Designing a minibinder against response regulator rcp1

The surface this binder covered on response regulator rcp1, from Planctomycetota, ran along an exposed beta strand, with a helix on one side and loops on the other. It mixed aromatic and aliphatic side chains with lysines and arginines. The 67-residue binder began with one strand paired to the target's and a helix lying alongside.

Target sequence: MQRETVGRPMEVLLVEDSLMAARLTIGALKQGKIEHRMTWLTSGEEAQQFLCRQGKFVRAPQPDLVLLDLMLPGISGQELLSEIRQDDELKDIPVVIMTGTAEENVEESCRNLRVQGFLTKPINLDEFLDLVAQLKDYWKADMILPTARA

Starting binder: MEEDLFDRLNDTSFLYIEDTGNGEFKVRFFVGGEVYPLVLKDTDEEEFDKKLDKVLEKFIKLLKERQ

Folding the sequences together gives this model.
């Protein structure tokens, strides 16, 4: 990749109604020294409007990464993920599922929706950073990449 | 600008963070048409965590009060 100090910060959309999960996610991004901007939304309906740039979110930035809890009030996380994958402008955005339950049930629920990864809450920093590193091929050329020093 | 991107609305509730490597960590949240800003800089990690926890707890508390 090109210059690490030139470009835009990673845009992260966090869709999560749990304070603990949000706090750990924020901490992981900071501890990983990932230059970022993050929007935290607590409902699927607001996330849908944000992603589609509708209403109050008409000027929202497009996320480079979506961190999504399936257990949301309103529109389910599975439905939101399905909508992302069906939209030509959004379908390539990496989505990582955060879950408070065993991965077996989550994997079955998300079969054929092509998630990029799963994180079991509470978020573990090393697992989170490994997952972000695995998403290297999804990052756009104008982003400041998550740091990977020799 | 970020402020222009996130108009205040009666039903809008969200939190926004900027951590862009310039020594500042910015948090802003919106609840019920009100804006609550916080900027953290030159803060050791323990004090940073306490202040961040406090602002996040306030955001959730105000969200619950609107229910």
């Amino acid at each position: 990749m090109q210059r690490e100090t030139v470009g835009r910060p990673m845009e992260v959309l966090l869709v999560e109604d749990s304070l603990m999960a949000a706090r750990l996610t924020i901490g992981a991004l900071k501890q990983g020294k990932i230059e970022h901007r993050m929007t935290w939304l607590t409902s699927g309906e607001e996330a849908q409007q944000f992603l589609c740039r509708q209403g109050k979110f008409v000027r929202a930035p497009q996320p480079d990464l979506v961190l999504l809890d399936l257990m949301l009030p309103g529109i389910s996380g599975q439905e939101l993920l399905s909508e992302i994958r069906q939209d030509d402008e959004l379908k390539d955005i990496p989505v990582v599922i955060m879950t408070g339950t065993a991965e077996e049930n989550v994997e079955e629920s998300c079969r054929n929706l092509r998630v990029q990864g799963f994180l079991t809450k509470p978020i573990n920093l090393d697992e989170f950073l490994d997952l972000v590193a695995q998403l290297k091929d999804y990052w756009k050329a104008d982003m400041i990449l998550p740091t990977a020093r020799a | 600008m970020e402020e222009d991107l996130f108009d205040r609305l009666n039903d809008t509730s969200f939190l926004y963070i900027e951590d862009t490597g310039n020594g500042e960590f910015k948090v802003r949240f919106f609840v019920g048409g009100e804006v609550y800003p916080l900027v953290l800089k030159d803060t050791d990690e323990e004090e940073f965590d306490k202040k961040l926890d406090k602002v996040l707890e306030k955001f959730i508390k105000l969200l619950k009060e609107r229910q």

All structures and binding effects here were predicted, and experiments might show something different. Each variant was made from, and compared with, the best design so far, called the parent sequence.

1. The first change was isoleucine 60 to methionine, at a spot on the binder's second helix that rested against target Leu19 and Trp40. It brought no real shift in predicted binding, and the parent sequence stayed. Methionine touched the same pair, suggesting that either hydrophobic side chain could cover this patch.

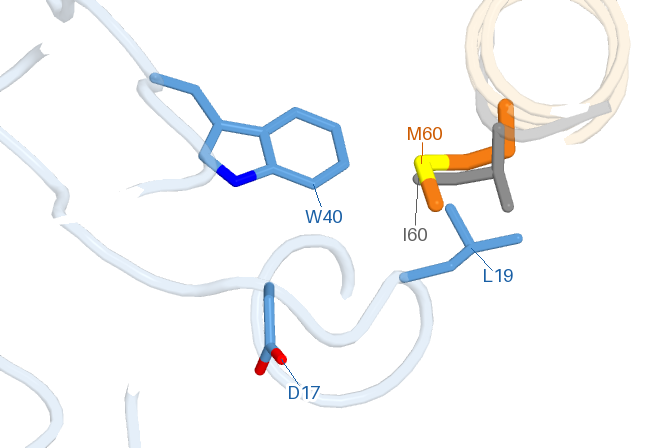
Isoleucine 60 to methionine beside target Asp17, Leu19 and Trp40, with the old side chain gray, the new one orange and target residues blue. In every panel, a dashed line is a polar contact in that particular model; a bond that most other predictions lack is treated as absent in the text.

2. This variant combined isoleucine 17 to valine, phenylalanine 25 to isoleucine, phenylalanine 48 to tryptophan and phenylalanine 59 to leucine. Binder Ile17 had touched target Ile26 and Met38, binder Phe25 and Phe48 target Lys30, and binder Phe59 target Trp40. The set sharply reduced predicted affinity and was dropped. No reliable pose emerged. All four replacements were hydrophobic, so shape probably mattered, though no single change could be blamed.

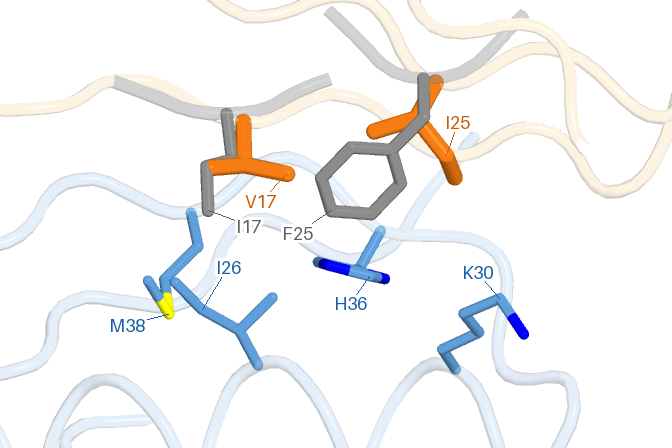
Isoleucine 17 to valine and phenylalanine 25 to isoleucine, with target Ile26, Lys30, His36 and Met38.

3. Next came threonine 12 to alanine, in a binder loop that leaned on target Lys56. This improved predicted affinity, and the variant became the parent sequence. Alanine kept that contact and added target Phe57. A small side chain without a hydroxyl may have let the loop settle closer to the aromatic ring.

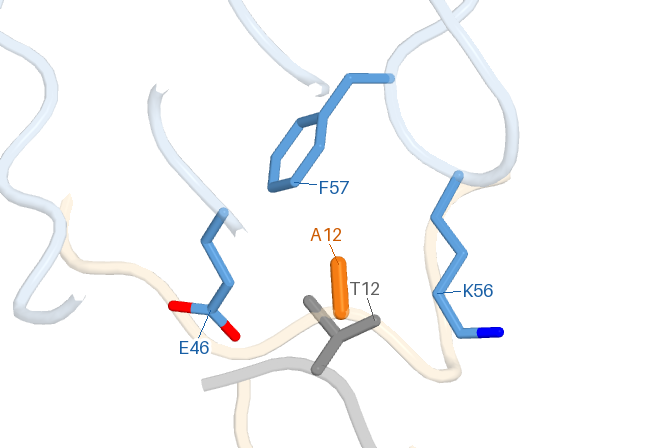
Threonine 12 to alanine, with target Glu46, Lys56 and Phe57.

4. Threonine 20 to arginine altered a binder loop residue lying against target Pro9. The variant was predicted to bind about as strongly as the parent sequence and was not kept. Arginine still met the proline but brought its positive charge near target Arg37, with no evident net effect.

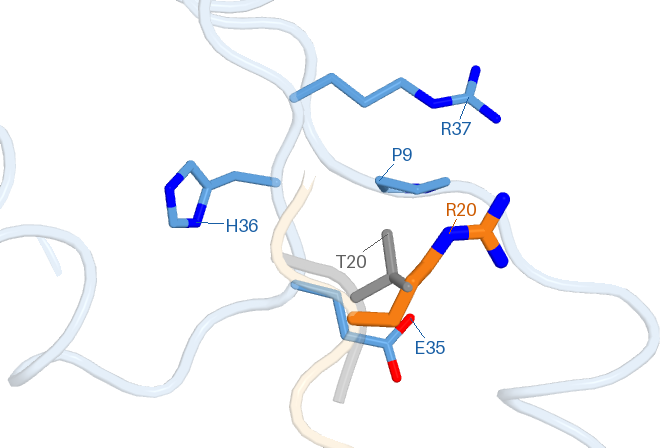
Threonine 20 to arginine, with target Pro9, Glu35, His36 and Arg37.

5. Phenylalanine 6 to valine, phenylalanine 14 to glutamine, isoleucine 17 to asparagine and aspartate 42 to glutamate came together. Only the two strand residues had held steady contacts: binder Phe14 with target Thr39 and Phe57, and binder Ile17 with target Ile26 and Met38. The modelled grip loosened greatly, and the variant was discarded. It could not be placed with confidence, plausibly because polar amides had replaced two hydrophobic side chains on the pairing strand.

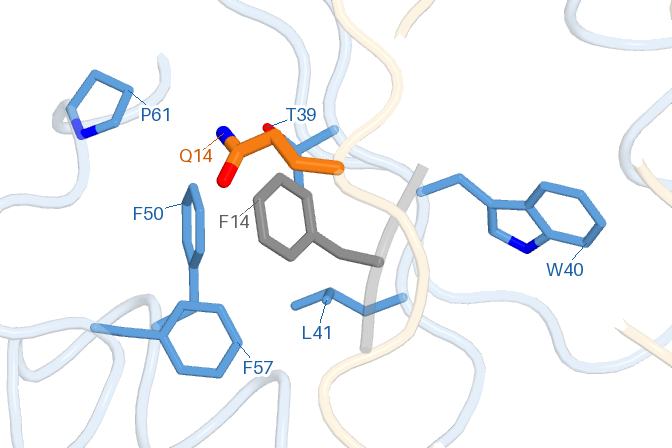
Phenylalanine 14 to glutamine, overlaid on the earlier design's pose, with target Thr39, Leu41, Phe50 and Phe57.

6. Isoleucine 17 to leucine was paired with phenylalanine 59 to tryptophan. The isoleucine had nestled against target Ile26 and Met38, the phenylalanine against target Trp40. Given both changes, expected binding was diminished, and the parent sequence stood. Binder Leu17 kept the backbone hydrogen bond to target Met38 but stopped packing against it, while binder Trp59 only grazed target Trp40. The pose shifted, pulling binder Ala12 off target Lys56 and Phe57, and binder Phe14 off target Thr39. A poorer fit at either site may have spread along the interface.

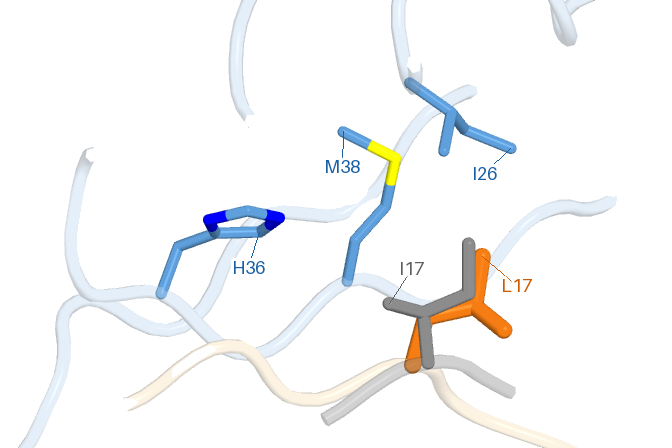
Isoleucine 17 to leucine, with target Ile26, His36 and Met38.

7. Leucine 5 to phenylalanine changed a position in the binder's first helix with no steady target contact. Introducing it produced no appreciable shift in predicted binding, and it was set aside. The ring found no lasting partner either, which probably explained the result.

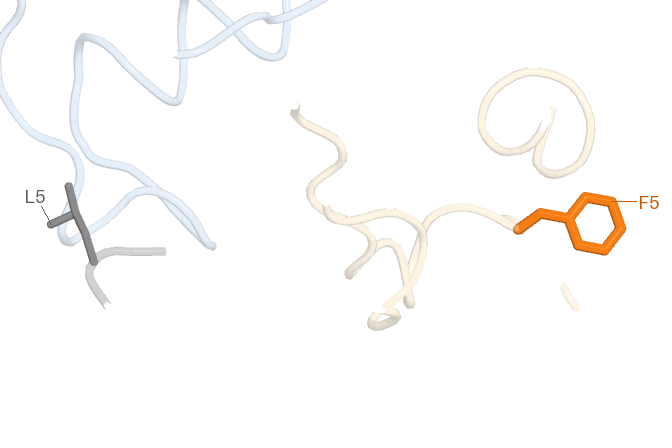
Leucine 5 to phenylalanine, with the old binder overlaid on the new pose and no target residue near enough to draw.

8. This variant carried leucine 5 to glutamine, arginine 8 to tryptophan, alanine 12 to glutamate and serine 13 to lysine. The first two positions had lacked steady contacts, the alanine had touched target Lys56 and Phe57, and the serine had brushed target Leu41 and Glu46. In the modelled complex the combination reduced affinity, so it was dropped. Binder Trp8 reached target Lys56, and binder Glu12 formed a salt bridge with that lysine. However, the glutamate also sat near target Glu46, and binder Phe14 lost target Thr39. Repulsion and lost packing may have outweighed the gains.

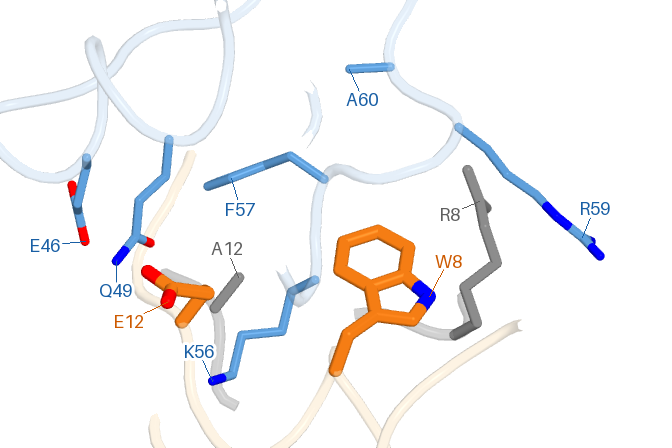
Alanine 12 to glutamate and arginine 8 to tryptophan, with target Glu46, Lys56, Phe57 and Arg59.

9. The changes were leucine 9 to serine, serine 13 to asparagine, tyrosine 16 to tryptophan and glutamate 45 to methionine. On the target, the leucine had touched Lys56, the serine had skimmed Leu41 and Glu46, and the tyrosine had covered Arg37, Met38 and Thr39; the glutamate had no steady partner. Predicted affinity improved, and all four entered the parent sequence. Binder Trp16 lay against target Arg37 alone, and binder Met45 gained target Lys30. Binder Ser9 made no steady contact, and Asn13 kept its predecessor's light touches. Indole and methionine both suit packing along long basic side chains, a possible explanation, though neither was tested alone.

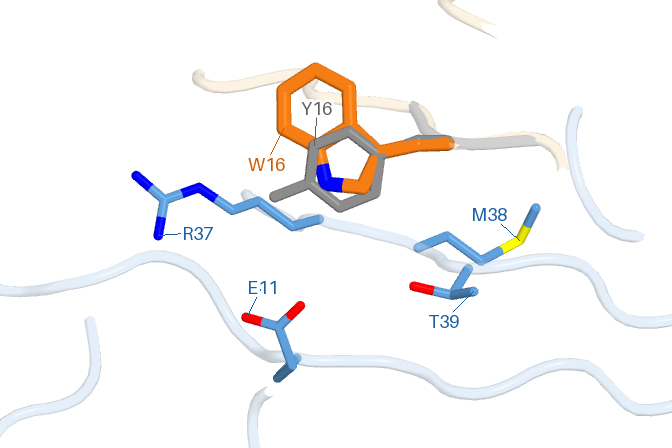
Tyrosine 16 to tryptophan, with target Glu11, Arg37, Met38 and Thr39.

10. Arginine 8 to serine shortened a residue in the binder's first helix that had no regular target partner. The variant was computed to bind about as strongly as the parent sequence, which was retained. Serine also stayed clear of the target, so the charge apparently contributed little here.

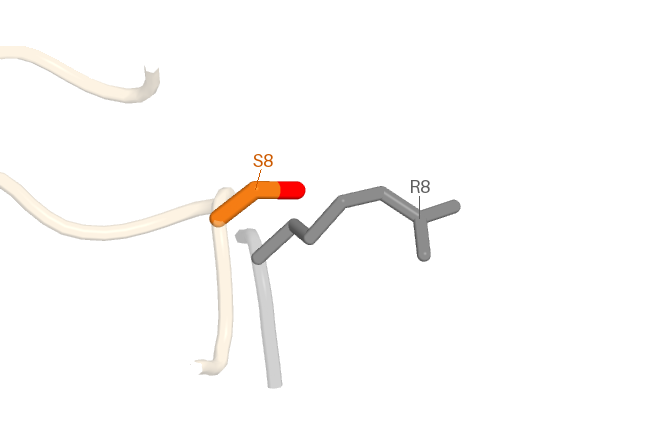
Arginine 8 to serine, with no target residue close enough to show.

11. Phenylalanine 6 to tyrosine and asparagine 10 to histidine altered the binder's first helix and the following loop, at positions without steady contacts. The predicted grip neither tightened nor loosened appreciably, and neither change was kept. Binder His10 remained unengaged, but binder Tyr6 hydrogen-bonded to target Thr39 and touched target Phe50, Ala60 and Pro61. The contacts did not explain why no gain followed.

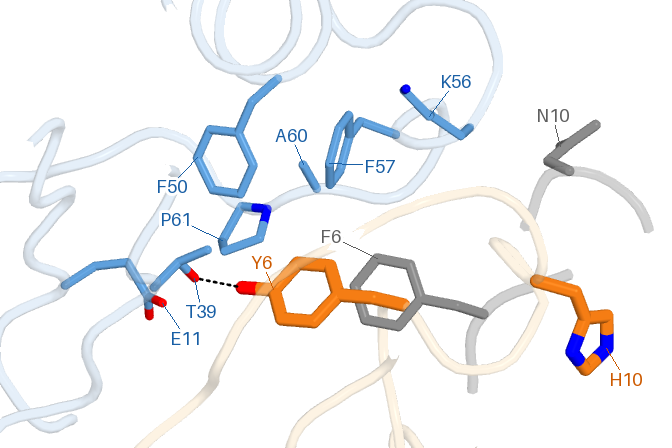
Phenylalanine 6 to tyrosine and asparagine 10 to histidine, with target Thr39, Phe50, Ala60 and Pro61.

12. Leucine 15 to valine, glutamate 18 to tryptophan, aspartate 19 to histidine and threonine 20 to tyrosine ran along the binder's first strand into the next loop. Binder Leu15 and Asp19 had made backbone hydrogen bonds with target Trp40 and His36 respectively, the glutamate a salt bridge with target Arg37, and the threonine a contact with target Pro9. Given these changes, expected binding was greatly diminished, and they were discarded. No dependable pose remained. Losing the salt bridge and disturbing the strand pairing were both plausible causes.

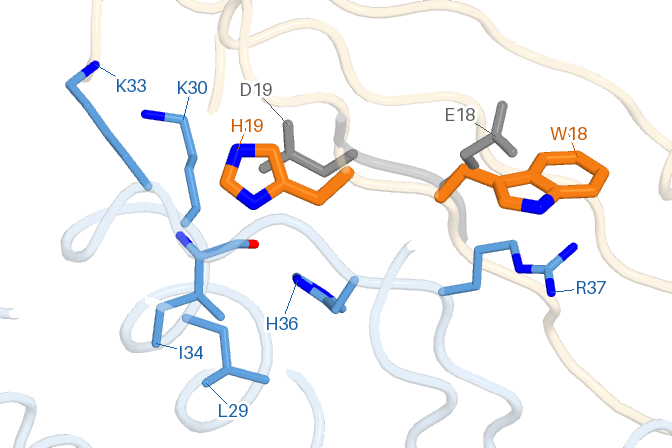
Aspartate 19 to histidine and glutamate 18 to tryptophan, with target Lys30, Ile34, His36 and Arg37.

13. Asparagine 10 to arginine put a charge on a binder loop position with no steady target contact. The result was essentially no shift in predicted binding, leaving the parent sequence in place. Like histidine before it, arginine found no partner, suggesting that this position lay outside the interface.

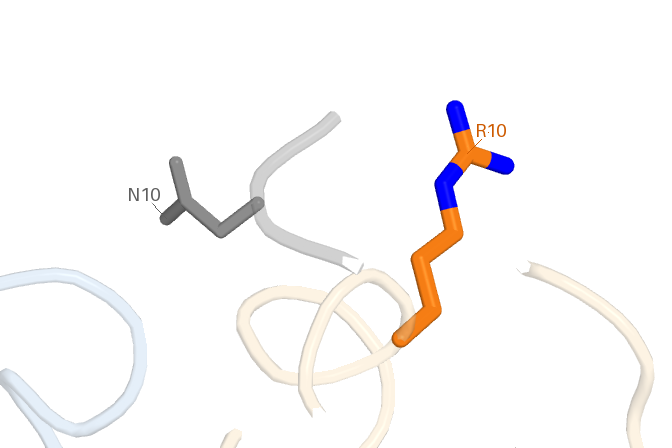
Asparagine 10 to arginine, with the old binder overlaid on the new pose and no target residue near enough to draw.

14. This variant joined phenylalanine 6 to valine, asparagine 10 to leucine, isoleucine 17 to glutamine and leucine 63 to glycine. The first two had lacked steady contacts, the isoleucine had sat against target Ile26 and Met38, and binder Leu63 had grazed target Thr42. The set strongly reduced modelled affinity and was dropped. Its placement was uncertain. A polar residue at binder position 17 was again a suspect, though glycine could also have destabilized the second helix.

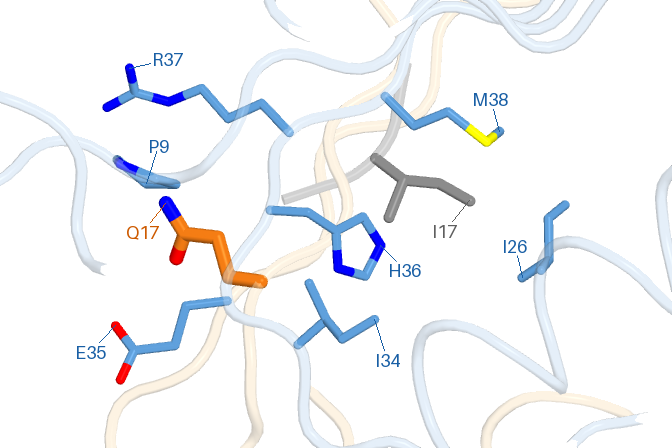
Isoleucine 17 to glutamine, overlaid on the earlier design's pose, with target Ile26, His36 and Met38.

15. Serine 9 to valine, threonine 20 to asparagine, isoleucine 60 to methionine and arginine 66 to alanine came next. The threonine had touched target Pro9 and the isoleucine target Leu19 and Trp40; the others had no steady partners. Predicted affinity stayed about as it was, and none was kept. Binder Met60 again preserved the packing, binder Asn20 brushed target Pro9 and Glu35, and the other two stayed unengaged, consistent with a little-altered interface.

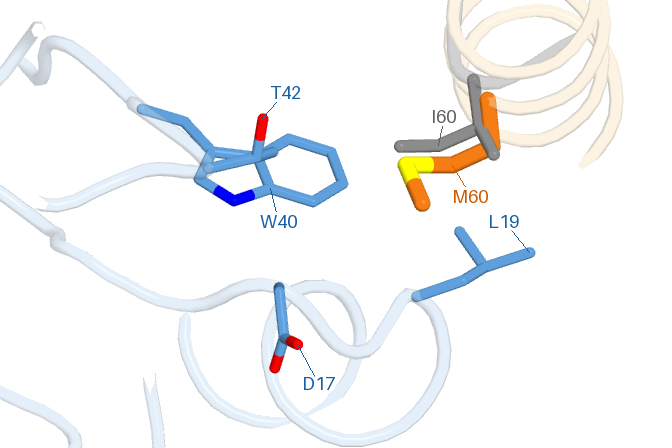
Isoleucine 60 to methionine, with target Asp17, Leu19, Trp40 and Thr42.

16. The changes were phenylalanine 25 to tryptophan in the binder's second strand, plus aspartate 49 to leucine, phenylalanine 59 to arginine and leucine 63 to proline in its second helix. In that order, the old residues had touched target Ile26 and Lys30, formed a salt bridge with target Arg23, rested on target Trp40 and skimmed target Thr42. The variant was predicted to bind far less strongly than the parent sequence and was discarded. It had no trustworthy pose. A lost salt bridge, disrupted aromatic packing and a helix-breaking proline could each have contributed.

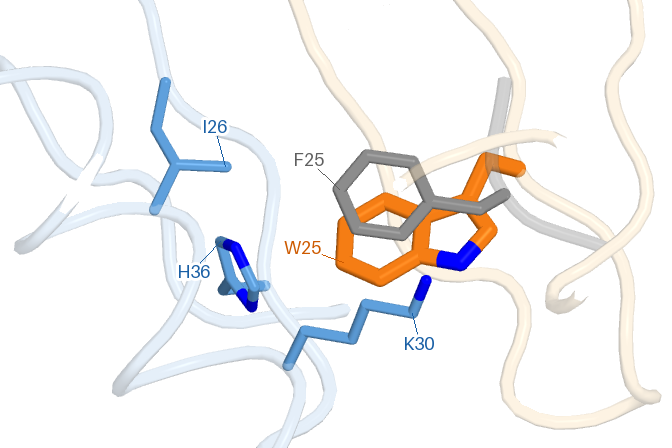
Phenylalanine 25 to tryptophan, with target Ile26, Lys30 and His36.

17. Leucine 5 to phenylalanine and threonine 20 to arginine were now combined. The leucine had lightly touched target Arg59, and the threonine had lain against target Pro9. The predicted grip tightened, and both changes were kept. Binder Phe5 settled among target Phe50, Phe57, Arg59, Ala60 and Pro61, while binder Arg8 and Ser9 gained target Val58 and Phe57 respectively. Binder Arg20 kept the proline contact and formed a salt bridge with target Glu35, though still near target Arg37. Each change had been neutral alone in an earlier parent sequence, so the gain may have depended on their pairing, on the changes from variant 9, or on both.

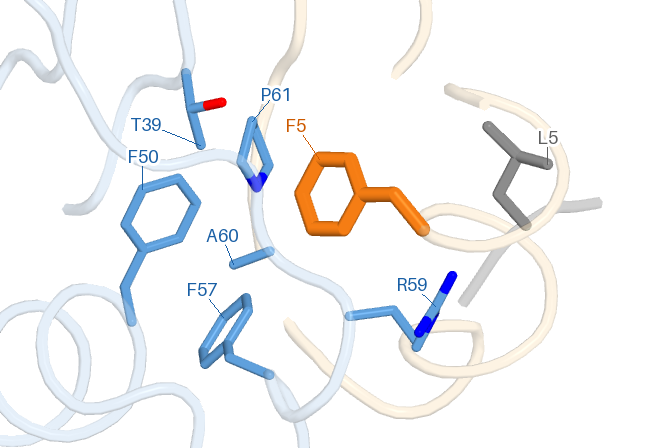
Leucine 5 to phenylalanine, with the old binder overlaid on the new pose, beside target Phe50, Phe57, Arg59, Ala60 and Pro61.

Variant 17 was the best design overall, with a confidently modelled interface and far better predicted binding than the start. It carried Phe5, Ser9, Ala12, Asn13, Trp16, Arg20 and Met45.

Final binder: MEEDFFDRSNDANFLWIEDRGNGEFKVRFFVGGEVYPLVLKDTDMEEFDKKLDKVLEKFIKLLKERQ

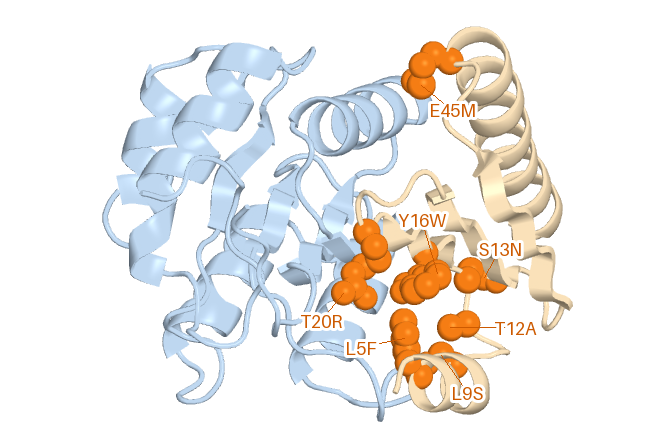
The final complex, with the target pale blue, the binder pale orange and side chains that differ from the start as orange spheres.

The predictions favored a binder built around a paired strand, with binder Leu15, Ile17 and Asp19 making backbone hydrogen bonds to target Trp40, Met38 and His36. Hydrophobic side chains surrounded that pairing: binder Phe14 on target Thr39 and Phe57, binder Ile17 and Phe25 on target Ile26, and binder Leu56, Phe59 and Ile60 on target Trp40. Position 60 also accepted methionine. Every variant that replaced binder Ile17 or Phe59 fared worse, although always with other changes present.

Around this core, the predictions favored a small alanine at binder position 12, the only gain traced to a single change. Within combinations, they favored binder Trp16 and Met45 against target Arg37 and Lys30, binder Phe5 in the patch around target Phe50 and Phe57, and binder Arg20 near target Glu35. Acidic binder residues answered the target's basic ones, including Glu18 opposite target Arg37, and Asp49 and Asp53 opposite target Arg23. The combinations the predictions disfavored put polar residues at binder positions 14 or 17, glutamate at position 12, several replacements along the pairing strand, or glycine or proline in the second helix.